The target is ribosome-binding factor A from Eubacteriales.

Target sequence: MANYSRTDRVSEEIKRELSAIIRDLKDPRLPQMVSVVSVRVTKDLKFAKANISVMGDEKTKKDAFAALKSAAGYIKKEVSKRLNLRQTPDFTFVEDDSIEYGAHIEELLKNL

Starting binder: MESRLEREVKRLLRRKWRLLERKAARIGRRNPEVRELMRALREYYRWFVRNMGRESDEAKERIAANFASP

A model of the two together, with the target as the first chain:
Amino acid sequence: MANYSRTDRVSEEIKRELSAIIRDLKDPRLPQMVSVVSVRVTKDLKFAKANISVMGDEKTKKDAFAALKSAAGYIKKEVSKRLNLRQTPDFTFVEDDSIEYGAHIEELLKNL
Amino acid sequence: MESRLEREVKRLLRRKWRLLERKAARIGRRNPEVRELMRALREYYRWFVRNMGRESDEAKERIAANFASP
């Protein structure tokens, strides 16, 4: 059955809008290759963690996350407006660690 | 259209799922570590399928390498 929870549905909608908003930002520290990989939202909709993939060296990544952090208030307002949300979460932007998480899963499986 | 590399990652993850199922049968499906790992691997597979078009080939190769061990 494909009936997801309310938070899963909201997370997917936020991911879509977040991707569009970030693409439209004009901050020069945001390179063209910035992707929203996933968004996890708390059940009460107060907090969201966005996993962001940035293609570039460490300086490029550091600058991109600084730009996202500085734009967090604007992003929150845009998400609220675009999704017409009564409650919009505060965003934290973290580097996508999906490759490292995969290695962690494999380690756990091996030791199980 | 799904690439060869994308198919390879999916195949490797499915192989790990089958290994996890065998371990779950031996250890017990209600074991908390088994349950959490089954959830985590299933979510990782779903994440990969959803996002593979956006991931670079280098990232996909690194993911495949993580799961290449039998």
């Amino acid at each position: 059955m494909a009936n997801y929870s309310r938070t899963d549905r909201v997370s997917e909608e936020i991911k879509r809008e977040l991707s569009a908003i970030i693409r439209d930002l004009k901050d020069p520290r945001l390179p063209q290759m910035v992707s929203v990989v996933s968004v996890r939202v708390t059940k009460d909709l107060k907090f969201a963690k966005a996993n962001i993939s940035v293609m570039g060296d460490e300086k490029t990544k550091k600058d991109a996350f600084a730009a996202l952090k500085s734009a967090a208030g604007y992003i929150k307002k845009e998400v609220s407006k675009r999704l017409n949300l009564r409650q919009t979460p505060d965003f934290t932007f973290v580097e996508d660690d999906s490759i490292e998480y995969g290695a962690h899963i494999e380690e756990l499986l091996k030791n199980l | 259209m799904e690439s060869r590399l994308e198919r390879e990652v999916k195949r490797l993850l499915r192989r790990k799922w089958r290994l996890l199922e065998r371990k779950a049968a031996r250890i017990g499906r209600r074991n908390p570590e088994v349950r959490e790992l089954m959830r985590a691997l299933r979510e990782y597979y779903r994440w990969f399928v959803r996002n593979m078009g956006r991931e670079s080939d280098e990232a996909k190769e690194r993911i495949a390498a993580n799961f290449a061990s039998p």

All structures and binding effects described here are computed predictions, however plausible, and none has been measured.

## Candidate 1

Problem: The parent, meaning the best design so far, is initially the starting binder. What does L19I/L20S do to its first helix?

Solution: The candidate ranks far lower, and the model cannot place it reliably. Both leucines lie against target L109 in the parent. Isoleucine reshapes one side chain and serine makes the other small and polar, probably leaving L109 poorly covered.

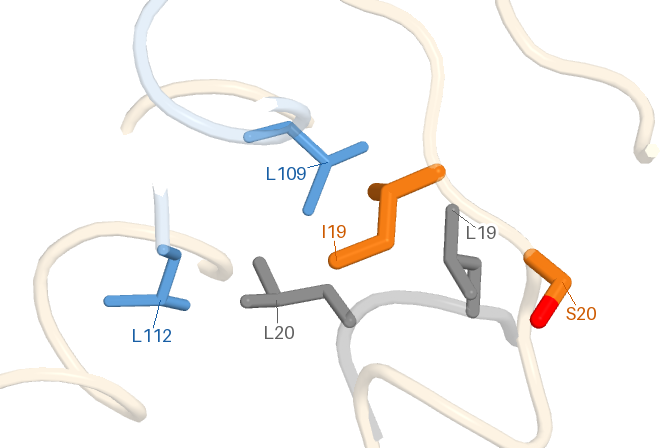
L19I/L20S overlaid on the parent's pose near target L109 and L112, with old side chains gray, new ones orange and target residues blue. Each close-up shows one of several predicted models, with close polar atoms joined by dashes; a bond that most other predictions lack is treated as absent in the text.

## Candidate 2

Problem: How does E33L/L37F, in helix 2, fare?

Solution: It is strongly disfavored by the calculation, with no dependable binding position. Binder L37 fits against target L108 and L109, whereas E33 only grazes L112. A rigid aromatic ring may be too bulky among these leucines, though neither change is tested alone.

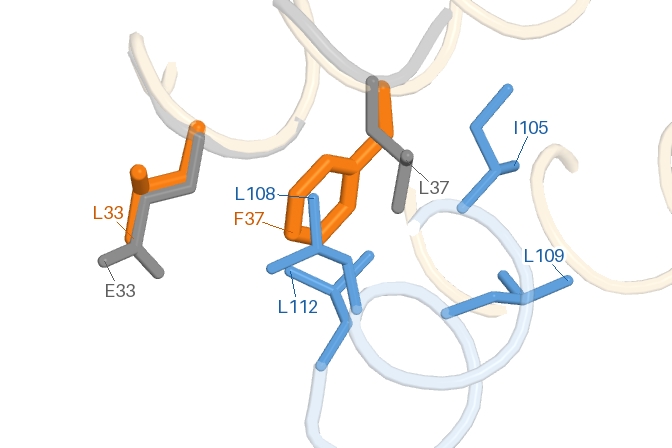
E33L/L37F overlaid on the parent's pose, with target I105, L108, L109 and L112.

## Candidate 3

Problem: What follows from Y44D/E55F, in helix 2 and the loop after it?

Solution: Predicted affinity is far lower, and the placement becomes uncertain. Binder Y44 hydrogen-bonds to the backbone of target S98 and rests against Y101, G102 and I105. A short, charged aspartate is unlikely to do either job. Any benefit from removing binder E55, near the like-charged target D96, does not show.

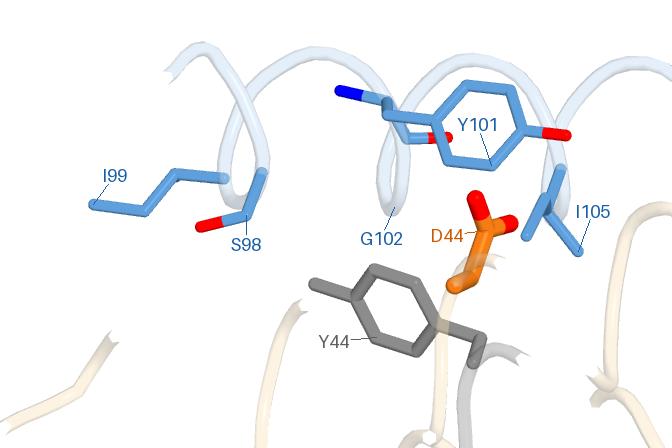
Y44D overlaid on the parent's pose, with target S98, Y101, G102 and I105.

## Candidate 4

Problem: Does E43G/E55K, in helix 2 and the same loop, help or hurt?

Solution: This candidate is far superior by the score and becomes the parent. Binder K55 forms a salt bridge with target D96 and touches V37. Binder A40 and L41 now reach target I105, and S56 reaches K15. Position 43 makes no lasting contact before or after, so relief of the repulsion with D96 is a likely explanation, although the glycine could act indirectly.

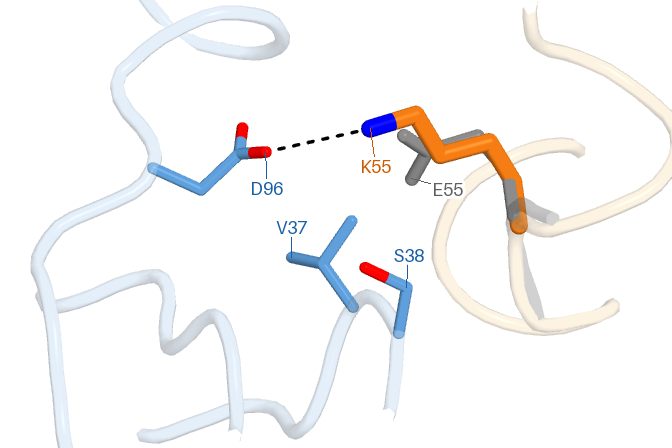
E55K with the old binder overlaid on the new pose, near target V37, S38 and D96.

## Candidate 5

Problem: What is the effect of L37N/S69G, in helix 2 and the binder's tail?

Solution: By the model, it is much less likely to bind, and no trustworthy complex emerges. Binder S69 only skims target E106 and K110. The likelier cause is N37, whose polar amide is a poor partner for target L108 and L109.

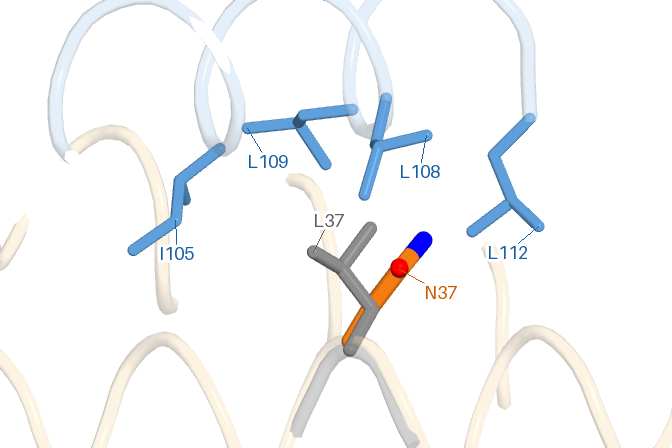
L37N overlaid on the parent's pose, with target I105, L108, L109 and L112.

## Candidate 6

Problem: How does E33D/E58A, in helices 2 and 3, compare?

Solution: It ranks lower. Binder position 33 still just brushes target L112, and L37 gains contact with that residue. Alanine, however, cannot keep the hydrogen bond from binder E58 to target S35, which plausibly explains the decline.

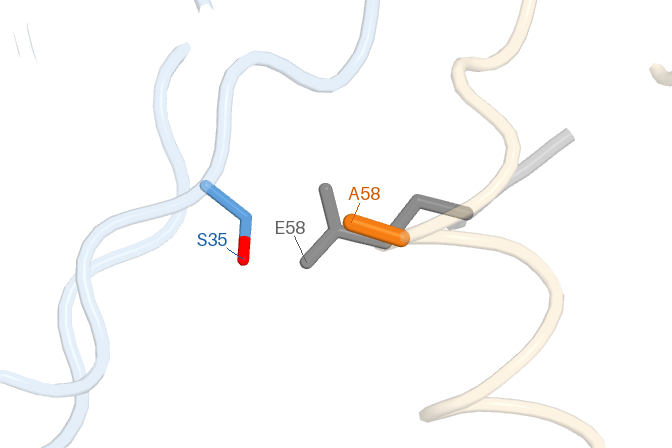
E58A beside target S35.

## Candidate 7

Problem: Where does Y44S/N66H, in helices 2 and 3, leave the design?

Solution: It is far inferior by the score, and its docking is unresolved. Serine keeps a hydroxyl but lacks the reach and ring of binder Y44. Histidine may also disturb the fit of binder N66, which hydrogen-bonds to the backbone of target I99 and sits against G102 and A103.

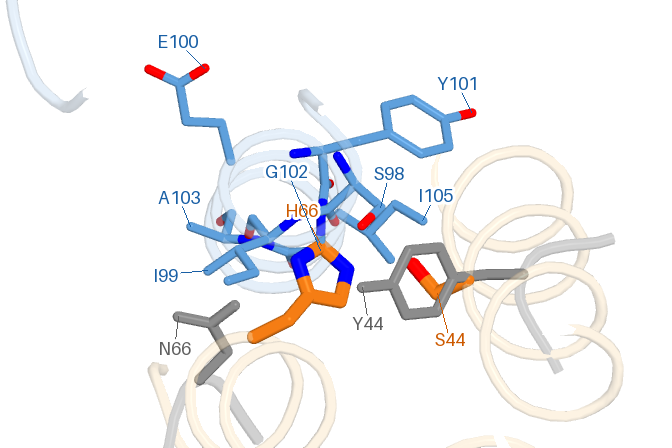
Y44S/N66H overlaid on the parent's pose, along target S98 to A103 and I105.

## Candidate 8

Problem: What happens with L41V/Y44T, both in helix 2?

Solution: The calculation strongly disfavors it and finds no convincing placement. Binder L41 and Y44 both cover target I105. Valine and threonine are shorter and, being beta-branched, less suited to a helix, so both packing and helix stability may suffer.

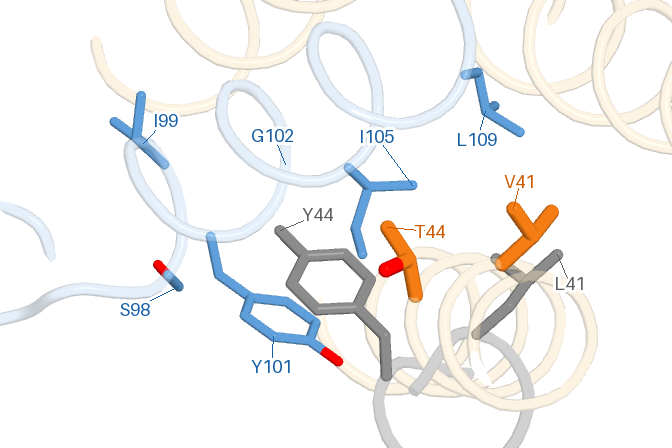
L41V/Y44T near target S98, Y101, G102, I105 and L109.

## Candidate 9

Problem: How does E36A/K55L, in helix 2 and the following loop, perform?

Solution: Predicted affinity is higher, and this becomes the parent, with G43 retained. Binder L55 gives up the salt bridge to target D96 and only brushes K15 and V37, while F67 loses target I105. New hydrogen bonds join the backbone of binder R54 to target K15, and binder R62 to target S53. Position 36 stays off the interface, though alanine may steady the helix. The salt bridge is evidently dispensable, so the earlier gain may owe more to removing glutamate than to adding lysine.

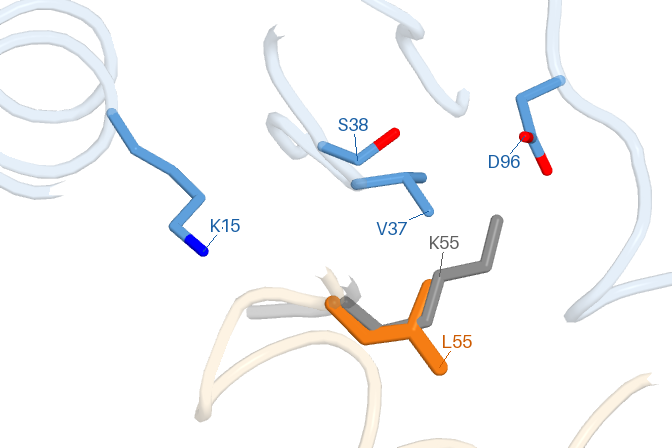
K55L near target K15, V37, S38 and D96.

## Candidate 10

Problem: What does E58D/A59L do in helix 3?

Solution: It ranks far lower. Binder D58 still hydrogen-bonds to target S35, and L59 extends alanine's contact with V37 to S35 and I99. But binder S56 loses its contact with target K15 and its hydrogen bonds to the backbone of V36 and V37. The larger leucine may push the loop off this strand.

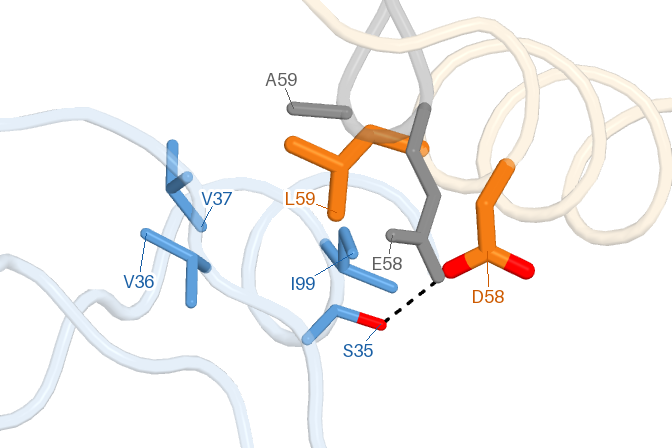
E58D/A59L with target S35, V36, V37 and I99.

## Candidate 11

Problem: What comes of R54D/A59W, in helices 2 and 3?

Solution: The model rates it much less likely to bind. Binder D54 removes a like-charge pairing with target R40 but loses the backbone hydrogen bond to K15. Binder W59 meets target I99 instead of V37, and S56 again loses the same contacts. This strengthens the inference that position 59 has little room.

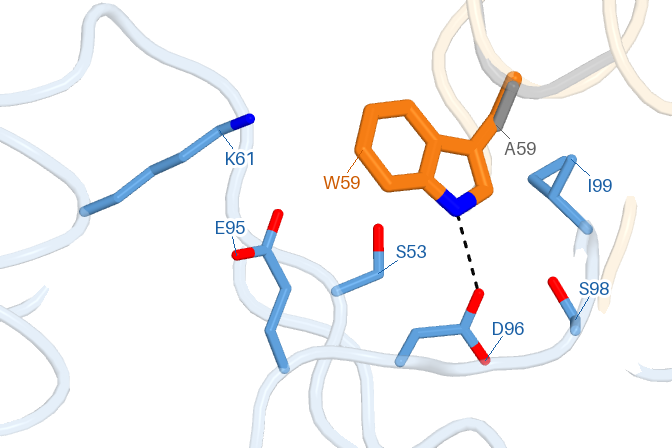
A59W with the old binder overlaid on the new pose, near target S53, D96, S98 and I99.

## Candidate 12

Problem: How does K23F/A59L, in helices 1 and 3, fare?

Solution: Predicted affinity falls a long way. Binder F23 still touches target L112 but cannot make lysine's hydrogen bonds to the backbone of L109 and L112. Binder L59 adds target I99, and other contacts form along helix 3, but helix 1 loosens: K16, L19 and I27 lose packing against target E106, L109 and L112, respectively. Either enlarged side chain could be responsible.

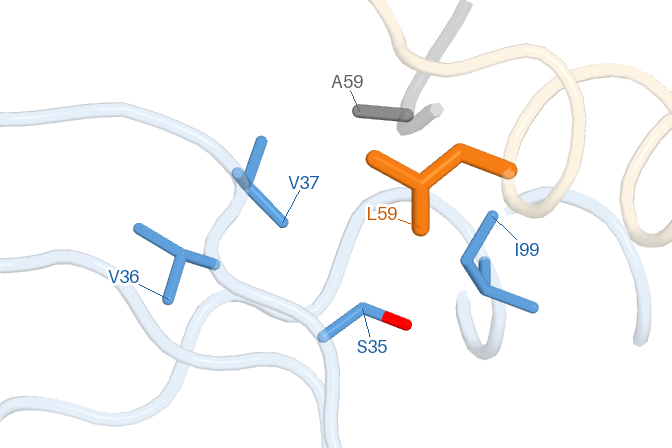
A59L with target S35, V36, V37 and I99.

## Candidate 13

Problem: What is the result of A40L/W47Y, in helix 2?

Solution: It ranks about level with the parent, which is kept. Binder L40 touches target I105 as alanine does. Binder Y47 preserves tryptophan's contact with target S98 and adds a hydrogen bond to it. Both sites seem tolerant, but the extra bond brings no net gain.

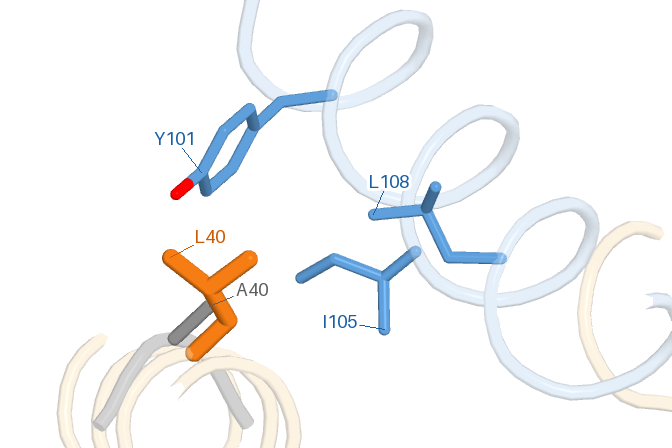
A40L near target Y101, I105 and L108.

## Candidate 14

Problem: How does K23L/F67E, in helices 1 and 3, compare?

Solution: By the score it is far inferior, with no reliable binding position. Leucine cannot supply the hydrogen bonds of binder K23. Glutamate replaces the ring of binder F67, which lies against target G102 and E106, and could be repelled by E106. This pair alone cannot separate the effects.

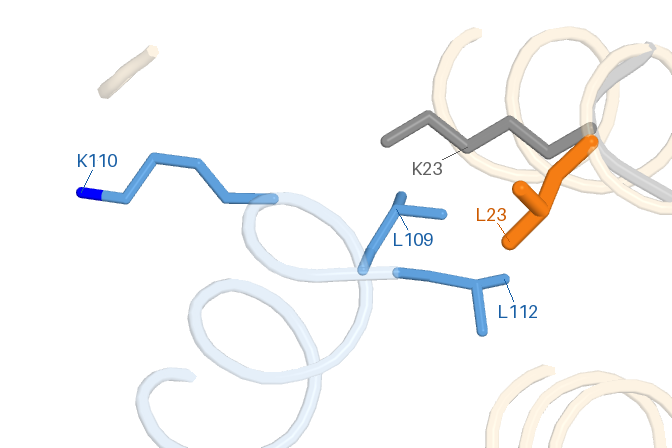
K23L overlaid on the parent's pose, with target L109, K110 and L112.

## Candidate 15

Problem: What follows from Y44R/R62A, in helices 2 and 3?

Solution: It is heavily disfavored by the calculation, and the binder shifts. Binder R44 touches target M55 and I105 but loses tyrosine's contacts with S98, Y101 and G102. Binder A62 gives up arginine's packing against target M33 and I99 and its hydrogen bonds to S35 and S53. Losing these anchors together probably lets the binder slide.

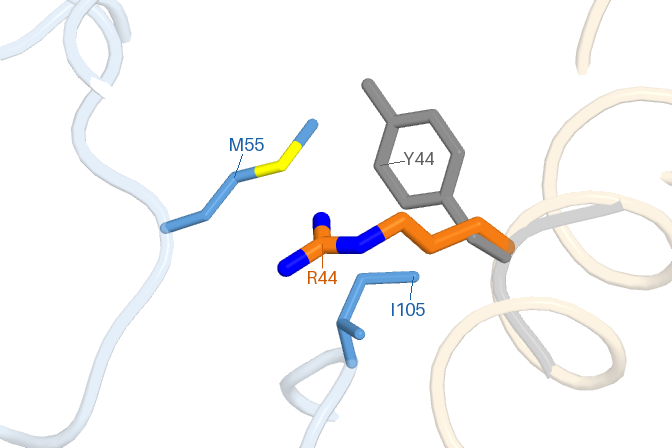
Y44R with the old binder overlaid on the new pose, near target M55 and I105.

## Candidate 16

Problem: What does K23L/I27V do in helix 1?

Solution: Predicted affinity is essentially unchanged, and the parent stays. Binder L23 keeps contact with target L112 without lysine's hydrogen bonds, while the shorter V27 no longer reaches it. Elsewhere, small gains and losses appear to balance. Since K23L is tolerated here, F67E is the likelier cause of the drop in candidate 14.

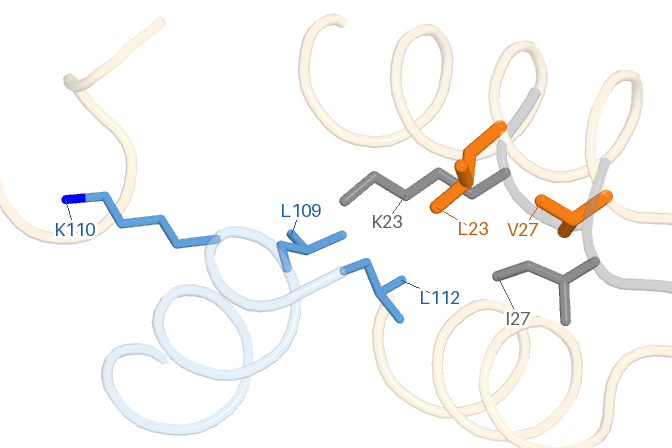
K23L/I27V with target L109, K110 and L112.

## Candidate 17

Problem: How does S56F/E58A, in the loop and helix 3, perform?

Solution: It ranks far lower and cannot be docked with any certainty. Binder S56 sits close against target K15 and hydrogen-bonds to the backbone of V36 and V37. Phenylalanine lacks the hydroxyl and probably crowds this spot, while A58 again removes the group that bonds to target S35.

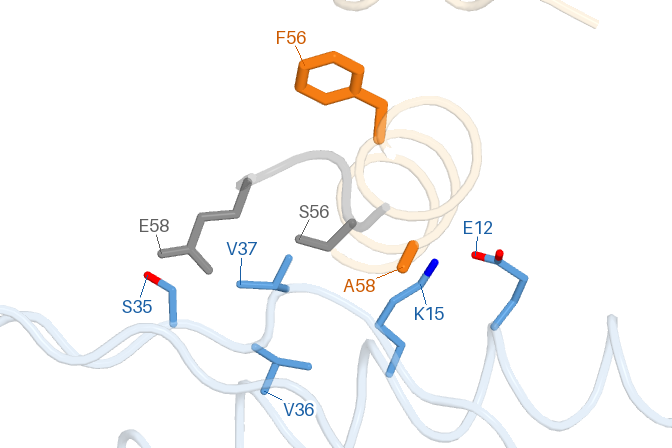
S56F/E58A overlaid on the parent's pose, near target K15, S35, V36 and V37.

## What the predictions favor

The best design is candidate 9, which carries E36A/E43G/E55L. It ranks far higher than the start, and its interface is predicted with confidence.

Final binder: MESRLEREVKRLLRRKWRLLERKAARIGRRNPEVRALMRALRGYYRWFVRNMGRLSDEAKERIAANFASP

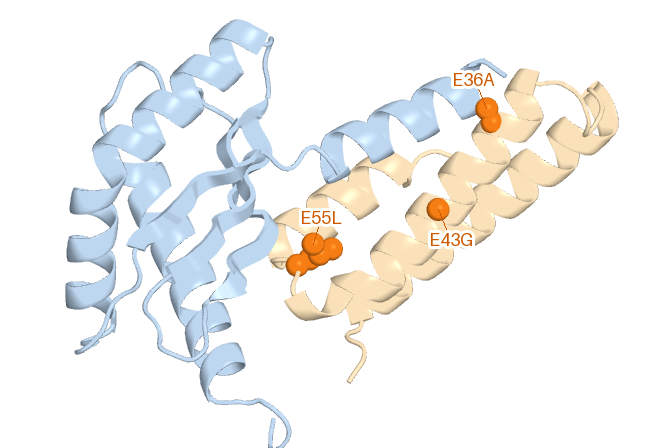
The final complex, with the target pale blue, the binder pale orange and side chains that differ from the start as orange spheres.

Because every candidate combines changes, preferences at single positions are inferences. Along the target helix from S98 to L109, the predictions favor nonpolar cover: binder leucines at 19, 20, 37 and 41, tyrosine at 44 for its ring and hydroxyl, and phenylalanine at 67. N66 adds a hydrogen bond to the backbone of target I99. Small, polar or charged replacements in this patch are best avoided, as is extra bulk at 37.

At the target strand from S35 to V37, the predictions favor a close approach, with serine at binder 56, alanine at 59, and the hydrogen-bonding side chains of E58 and R62. Binder positions 23, 27, 40 and 47 accept some variation. Lysine or leucine suits binder 55, and the things to avoid on this side are a negative charge there, near target D96, and large side chains at 56 or 59.